This target surface asks a binder to solve two problems at once. One helix of the PAS/PAC sensor hybrid histidine kinase from Burkholderiaceae offers a greasy strip, Ala36, Ala39, Ile40, Leu42 and Ala43, bordered by charged Arg38, Glu45 and Asp46. Beside it, a loop from Lys125 to Glu128 exposes polar backbone and leads into Leu129 and Asp130. A binder must bury the grease without leaving the polar groups or charges unsatisfied. Everything here, poses and rankings alike, is computed from models; no binding has been measured.

Target sequence: MQQTDRVPSQVLWQIPVRTTRAEEPRVLIADDDLNATRAICLALEDADFSVRAVHTGLDAVTLVRKWRPGVVLLDLTMPLGDGWEAAEAIRAIDVSMLMLAHTSRTSREDWTRAQRTGFNGYFVKPTELDGMIAVLRDFFAVRES

The starting binder is a 63-residue minibinder whose helices 1 and 2 face this site. It is the first reference.

Starting binder: PLTPAERALPHFIVLVIQLLERVERAYARARGNDGAERSADRFARRVANVIRPGVESVRRAAQ

## P53L

What happens when the binder's Pro53, on helix 2, becomes leucine? The proline only grazes the target's Arg38.

The mutant outperforms the reference in silico and becomes the new reference. Leu53 now rests against Arg38, and the binder's Ser57 gains a hydrogen bond to the target's Asn35. A likely reason is that leucine suits a helix better than proline, which has no backbone N-H to give to the helix's hydrogen bonding.

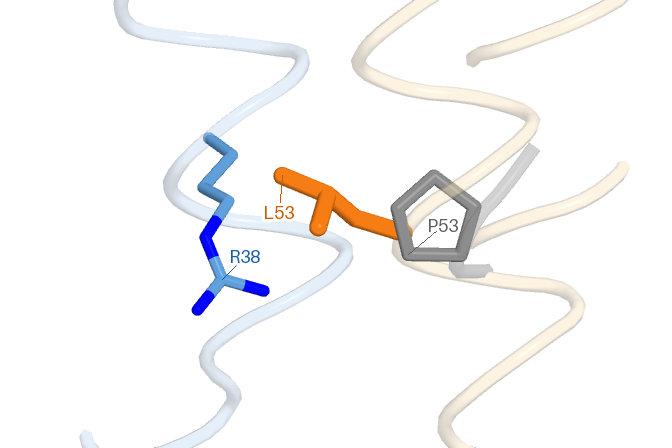
P53L beside the target's Arg38, with the old side chain in gray, the new one in orange and the target in blue. Each close-up shows one of several predicted models, with close polar atoms joined by dashes; the discussion ignores those that don't recur across predictions.

## P1D + F12H + G54I

Can three mutations spread along the binder work together? Pro1 sits in the leading loop, just reaching the target's Glu128. Phe12, on helix 1, lies against Asn35, and Gly54, on helix 2, brushes that same asparagine.

In silico, this mutant underperforms by a wide margin, so the reference stays. Asp1 brings a negative charge near Glu128, His12 touches Asn35 and Ala36, and Ile54 finds no lasting contact. Phe43, Arg46 and Val47 of the binder all lose Leu42. Repulsion between Asp1 and Glu128 may contribute, but the three mutations cannot be separated.

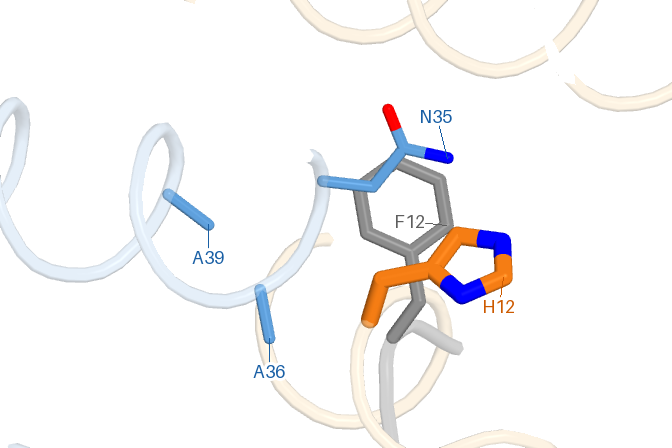
F12H with the target's Asn35, Ala36 and Ala39.

## L53Q

Does position 53 need a greasy side chain? In the reference, Leu53 lies against the target's Arg38, and glutamine would put a polar group there.

The mutant performs on a par with the reference, which is kept. Gln53 makes a hydrogen bond to Arg38 in place of the leucine's packing. Arginine has both a long carbon chain and a polar, charged end, which probably lets it accept either partner.

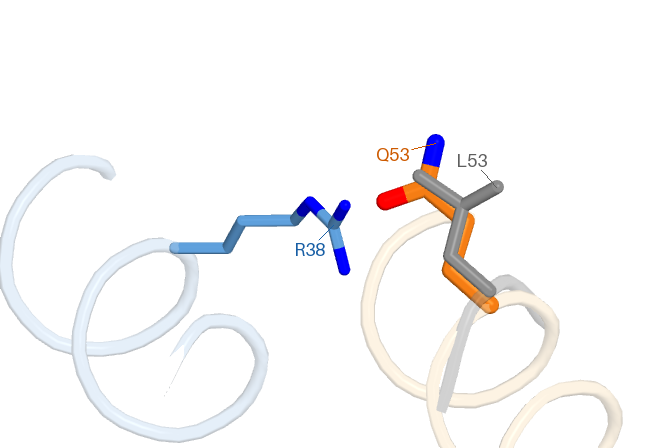
L53Q next to the target's Arg38.

## P1D + L2A + F43L

How much do the binder's first two residues and Phe43 matter? Pro1 grazes Glu128; Leu2 covers Pro126 and Glu128 and makes a backbone hydrogen bond to Glu128. Phe43, on helix 2, covers Leu42 and Asp46.

Little changes in silico: the mutant matches the reference, which stays. Asp1 and Ala2 make no lasting contact, and the binder's Arg7 loses Pro126 and its salt bridge to Glu128. Leu43 keeps Asp46 but not Leu42, while Arg22 gains a salt bridge with Asp46. That new charge pairing may offset some of the losses.

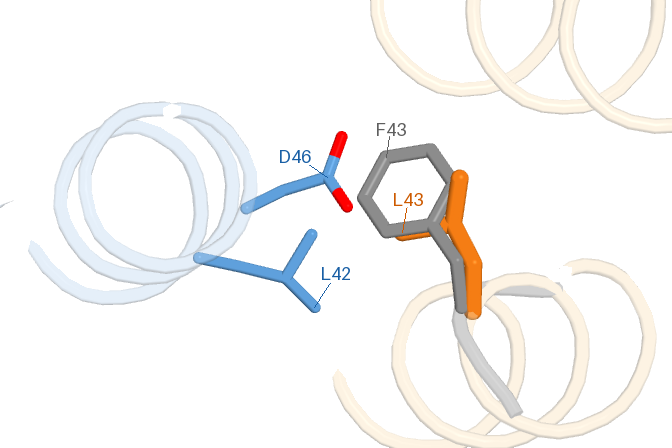
F43L with the target's Leu42 and Asp46.

## F12D + R22E + F43Y

What if charge and polarity enter at three contact positions? Phe12 packs against the target's Asn35, Arg22 on helix 1 forms a salt bridge with Asp130, and Phe43 covers Leu42 and Asp46.

The mutant underperforms badly in silico, and the reference holds. Asp12 has no lasting contact, Glu22 merely grazes Leu129, and Tyr43 keeps Asp46 but loses Leu42. Reversing the charge at 22 removes the attraction to Asp130, a plausible part of the damage, though the other two mutations may share it.

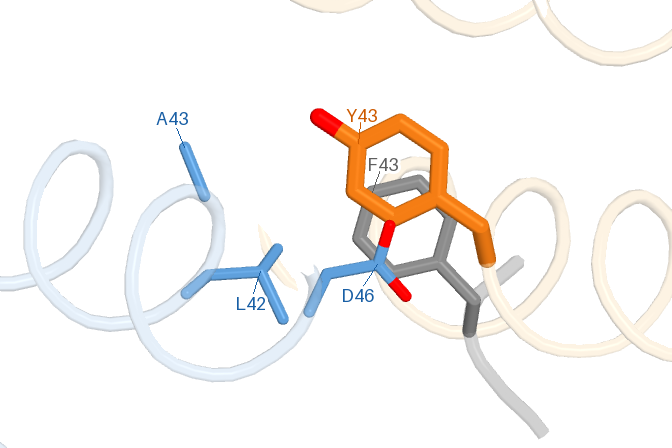
F43Y with the target's Leu42, Ala43 and Asp46.

## E37Q

Does removing a negative charge from helix 2 matter at position 37? Glu37 has no lasting contact with the target.

The mutant and the reference are level in silico, so the reference is unchanged. Gln37 makes no lasting contact either, which fits a position that lies outside the interface.

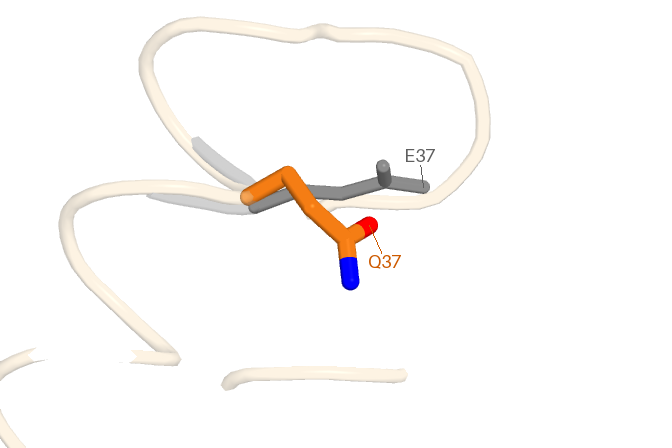
E37Q, with no target residue close enough to be drawn.

## V47T

Can threonine stand in for valine, which it closely resembles in shape? Val47, on helix 2, packs against the target's Leu42.

This mutant falls far below the reference in silico, and the reference remains. The model does not settle on a trustworthy pose, so there are no new contacts to read. Threonine's hydroxyl is probably unwelcome against a greasy leucine, though so large a drop from so small a change is not fully explained.

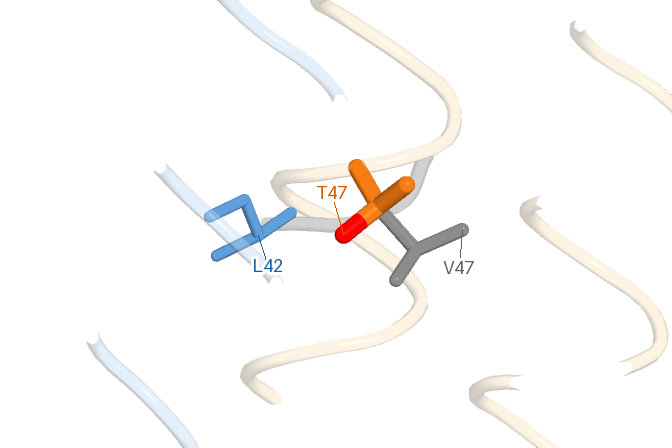
V47T laid onto the reference pose, with the target's Leu42.

## P1D + Q18A + V50S

What do smaller side chains do at positions 18 and 50, alongside aspartate at position 1? Pro1 grazes Glu128. Gln18, on helix 1, hydrogen-bonds to the backbone of Thr127 and Leu129 and packs on Leu129. Val50, on helix 2, covers Arg38, Ala39 and Leu42.

The mutant underperforms heavily in silico, leaving the reference in place. No reliable pose emerges. Alanine cannot make glutamine's side-chain hydrogen bonds, and serine is less greasy than valine; either loss could matter, and the trial does not divide the blame.

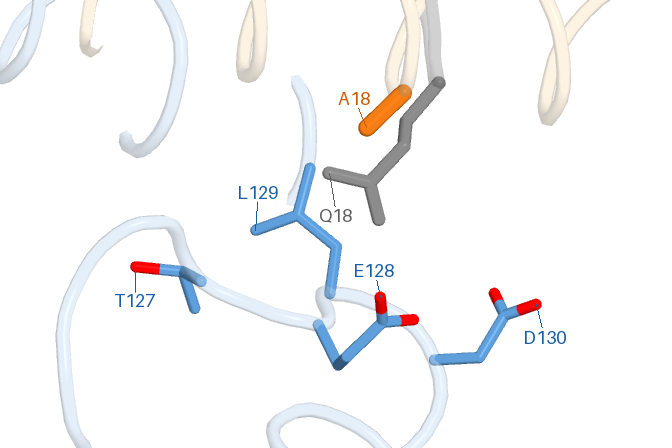
Q18A with the target's Thr127, Glu128, Leu129 and Asp130.

## P1G + P10V + V14S

Can the start of the binder and the first part of helix 1 be reworked together? Pro1 grazes Glu128, Pro10 has no lasting contact, and Val14 packs on the target's Pro126.

The mutant outperforms the reference in silico and takes its place. The contacts do not show why: Gly1 and Val10 touch nothing lastingly, Ser14 only grazes Pro126 and Thr127, and Leu2 and Arg7 lose their packing near the loop. His11 does gain packing on Thr127. Replacing proline within a helix may help, but the benefit belongs to the trio.

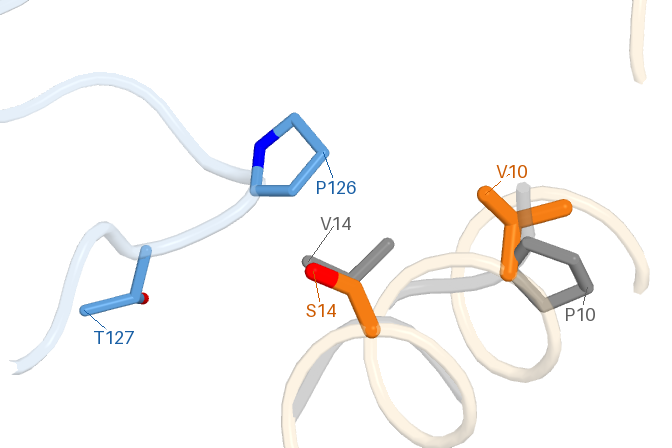
V14S and P10V with the target's Pro126 and Thr127.

## R7N + R22K + V50I

Are conservative swaps tolerated at 22 and 50, with asparagine at 7? Arg7 now only grazes the target's Ser104, Arg22 pairs with Asp130, and Val50 covers Arg38 and Ala39.

The mutant ranks level with the reference in silico, and the reference is retained. Asn7 loses its slight contact. Lys22 keeps the salt bridge and adds packing on Leu129, while Ile50 also reaches Leu42. Preserving positive charge at 22 and grease at 50 probably explains the tolerance.

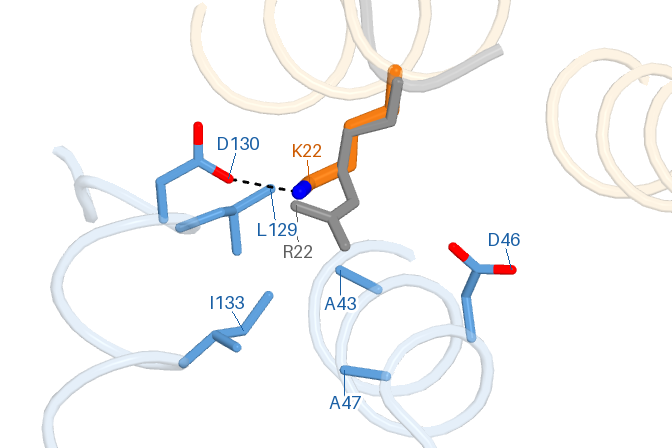
R22K with the target's Ala43, Asp46, Ala47, Leu129, Asp130 and Ile133.

## R7T + F12H + Q18L

What if Gln18 becomes a greasy leucine, while 7 and 12 turn to threonine and histidine? Arg7 grazes Ser104, Phe12 packs on Asn35, and Gln18 combines hydrogen bonds to the backbone of Thr127 and Leu129 with packing on Leu129.

In silico the mutant underperforms by a large margin; the reference stands. Thr7 and His12 keep their contacts, but Leu18 retains only the packing. The binder's His11 also loses its contacts with Thr127. The missing hydrogen bonds are a likely cause, though three mutations are in play.

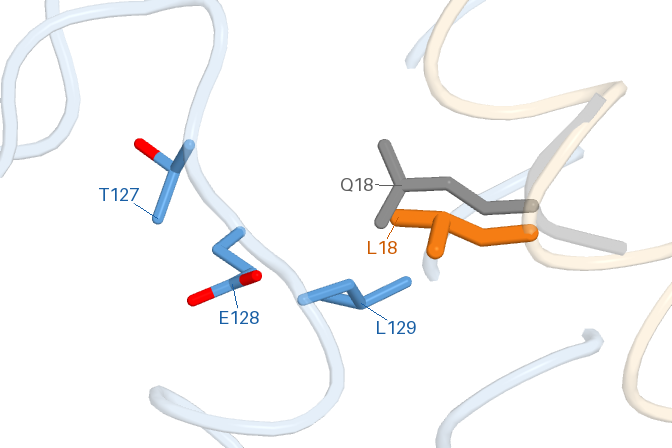
Q18L with the target's Thr127, Glu128 and Leu129.

## G54L

Is there room for a larger side chain at position 54? Gly54, on helix 2, barely meets the target's Asn35.

The mutant ranks far below the reference in silico, so nothing is carried forward. The binder shifts in its pose, Leu54 gains no lasting contact, and His11 loses its packing on Thr127 while Phe43 loses Leu42 and Asp46. Leucine's bulk probably forces the shift.

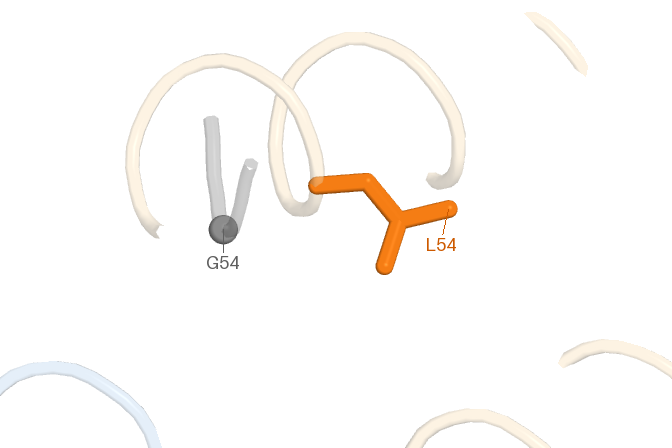
G54L with the old binder laid onto the new pose; no target residue is close enough to be drawn.

## H11N + Y27R + I51V

Can asparagine do the work of His11? The histidine packs on Lys125, Pro126 and Thr127 and hydrogen-bonds to Thr127, including its backbone. Tyr27 on helix 1 and Ile51 on helix 2 make no lasting contact.

The mutant keeps pace with the reference in silico without replacing it. Asn11 preserves the hydrogen bonds and most of the packing, Leu15 picks up Thr127, and Arg27 and Val51 stay clear of the target. Asparagine's ability to hydrogen-bond likely makes it an acceptable substitute.

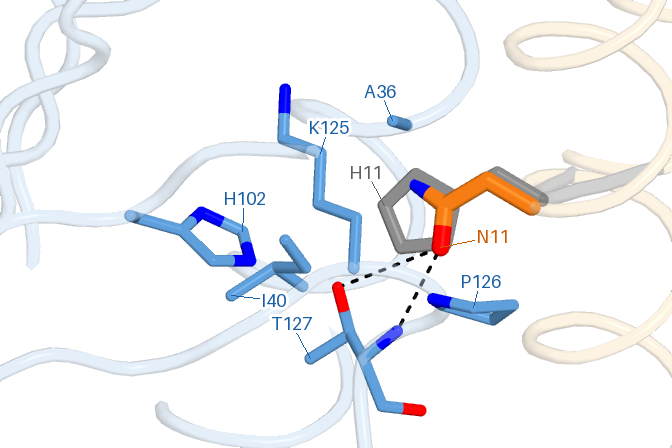
H11N with the target's Ala36, Ile40, His102, Lys125, Pro126 and Thr127.

## Q18M

What does methionine do at position 18 when nothing else changes? It is about as long as glutamine but lacks the amide that hydrogen-bonds to the backbone of the target's Thr127 and Leu129.

This mutant underperforms greatly in silico, and the reference survives. No dependable pose appears. With length roughly preserved, the lost hydrogen bonding is the likeliest reason.

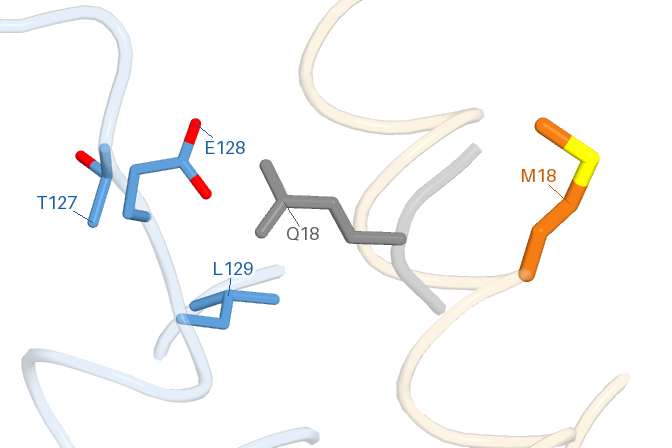
Q18M laid onto the reference pose, with the target's Thr127, Glu128 and Leu129.

## R7G + S14K + L19R

How does helix 1 fare with two new positive charges and one removed? Arg7 grazes Ser104, Ser14 grazes Pro126 and Thr127, and Leu19 packs on the target's Ala39 and Ala43.

The mutant lands far behind the reference in silico, which therefore remains. The pose cannot be trusted, so new contacts are unknown. Placing a charged arginine against two alanines is a probable fault, but the other mutations are not cleared.

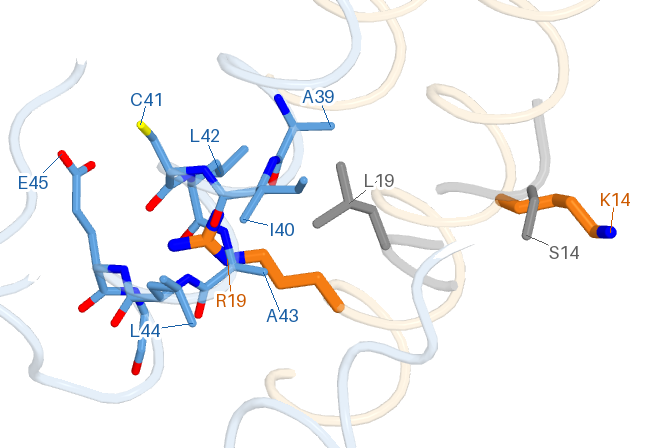
L19R and S14K laid onto the reference pose, with the target's helix from Ala39 to Asp46.

## A5Q + F43L + L53K

Can positions 43 and 53 change together, with glutamine at 5? Ala5 has no lasting contact, Phe43 covers Leu42 and Asp46, and Leu53 packs on Arg38.

In silico the mutant equals the reference, which is not replaced. Gln5 remains free of the target, and Leu43 keeps Asp46 but loses Leu42. Lys53 still packs on Arg38 despite the like charges; its long carbon chain may compensate.

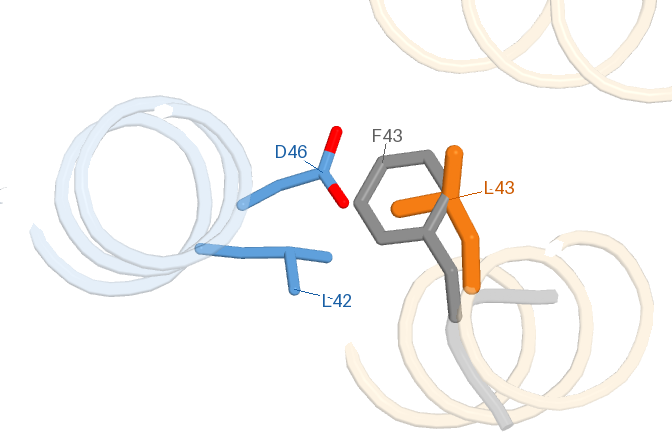
F43L with the target's Leu42 and Asp46.

## L53F

Would an aromatic ring serve better at position 53? Leu53 packs on the target's Arg38.

The mutant draws level with the reference in silico, and the reference is kept. Phe53 also packs on Arg38, so one greasy contact probably just replaces another.

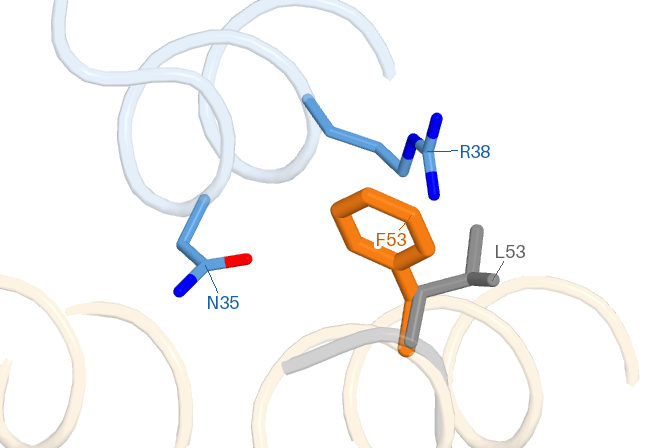
L53F with the target's Asn35 and Arg38.

## Which design comes out on top?

The best is the starting binder carrying P53L + P1G + P10V + V14S. It outperforms the start by a wide margin in silico, with a confidently predicted interface.

Final binder: GLTPAERALVHFISLVIQLLERVERAYARARGNDGAERSADRFARRVANVIRLGVESVRRAAQ

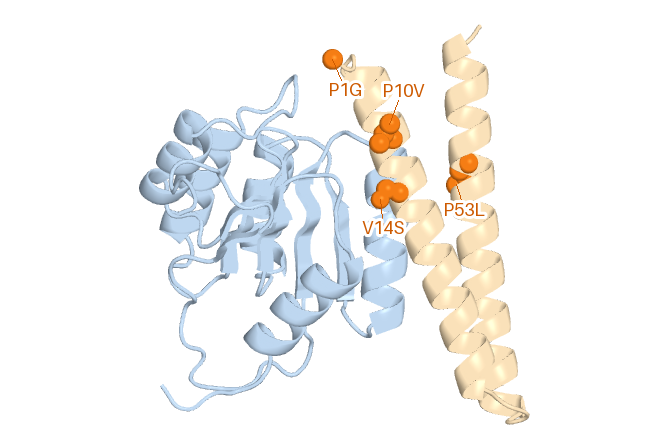
The whole final complex, with the target in pale blue, the binder in pale orange and the side chains that differ from the start as orange spheres.

## What does this target want from a binder?

The predictions favor a glutamine at binder position 18, whose side chain both hydrogen-bonds to the backbone of Thr127 and Leu129 and packs on Leu129. Alanine, leucine and methionine all accompany large losses there, and methionine does so alone. Position 11 wants a side chain that hydrogen-bonds to Thr127; histidine serves, and asparagine appears to.

Against the greasy strip, greasy residues are favored: leucine at 15 and 19, valine at 47, and valine or isoleucine at 50. Threonine at 47 is costly by itself, while the warnings against arginine at 19 and serine at 50 come from combinations. Phenylalanine or leucine seems acceptable at 43.

Near the acidic residues, positive charge is favored: arginine or lysine at 22 and arginine at 25 for Asp130, and arginine at 46 for Glu45. Glutamate at 22 appears only in a failing trio. Position 12 is less clear, since its histidine and aspartate variants were never tested alone.

Position 53 is forgiving once proline is gone: leucine, glutamine and phenylalanine rank alike, as does lysine in a combination. Position 54 is best left as glycine, because leucine alone shifts the pose. The gain from changing 1, 10 and 14 together remains a shared result without a clear cause in the contacts.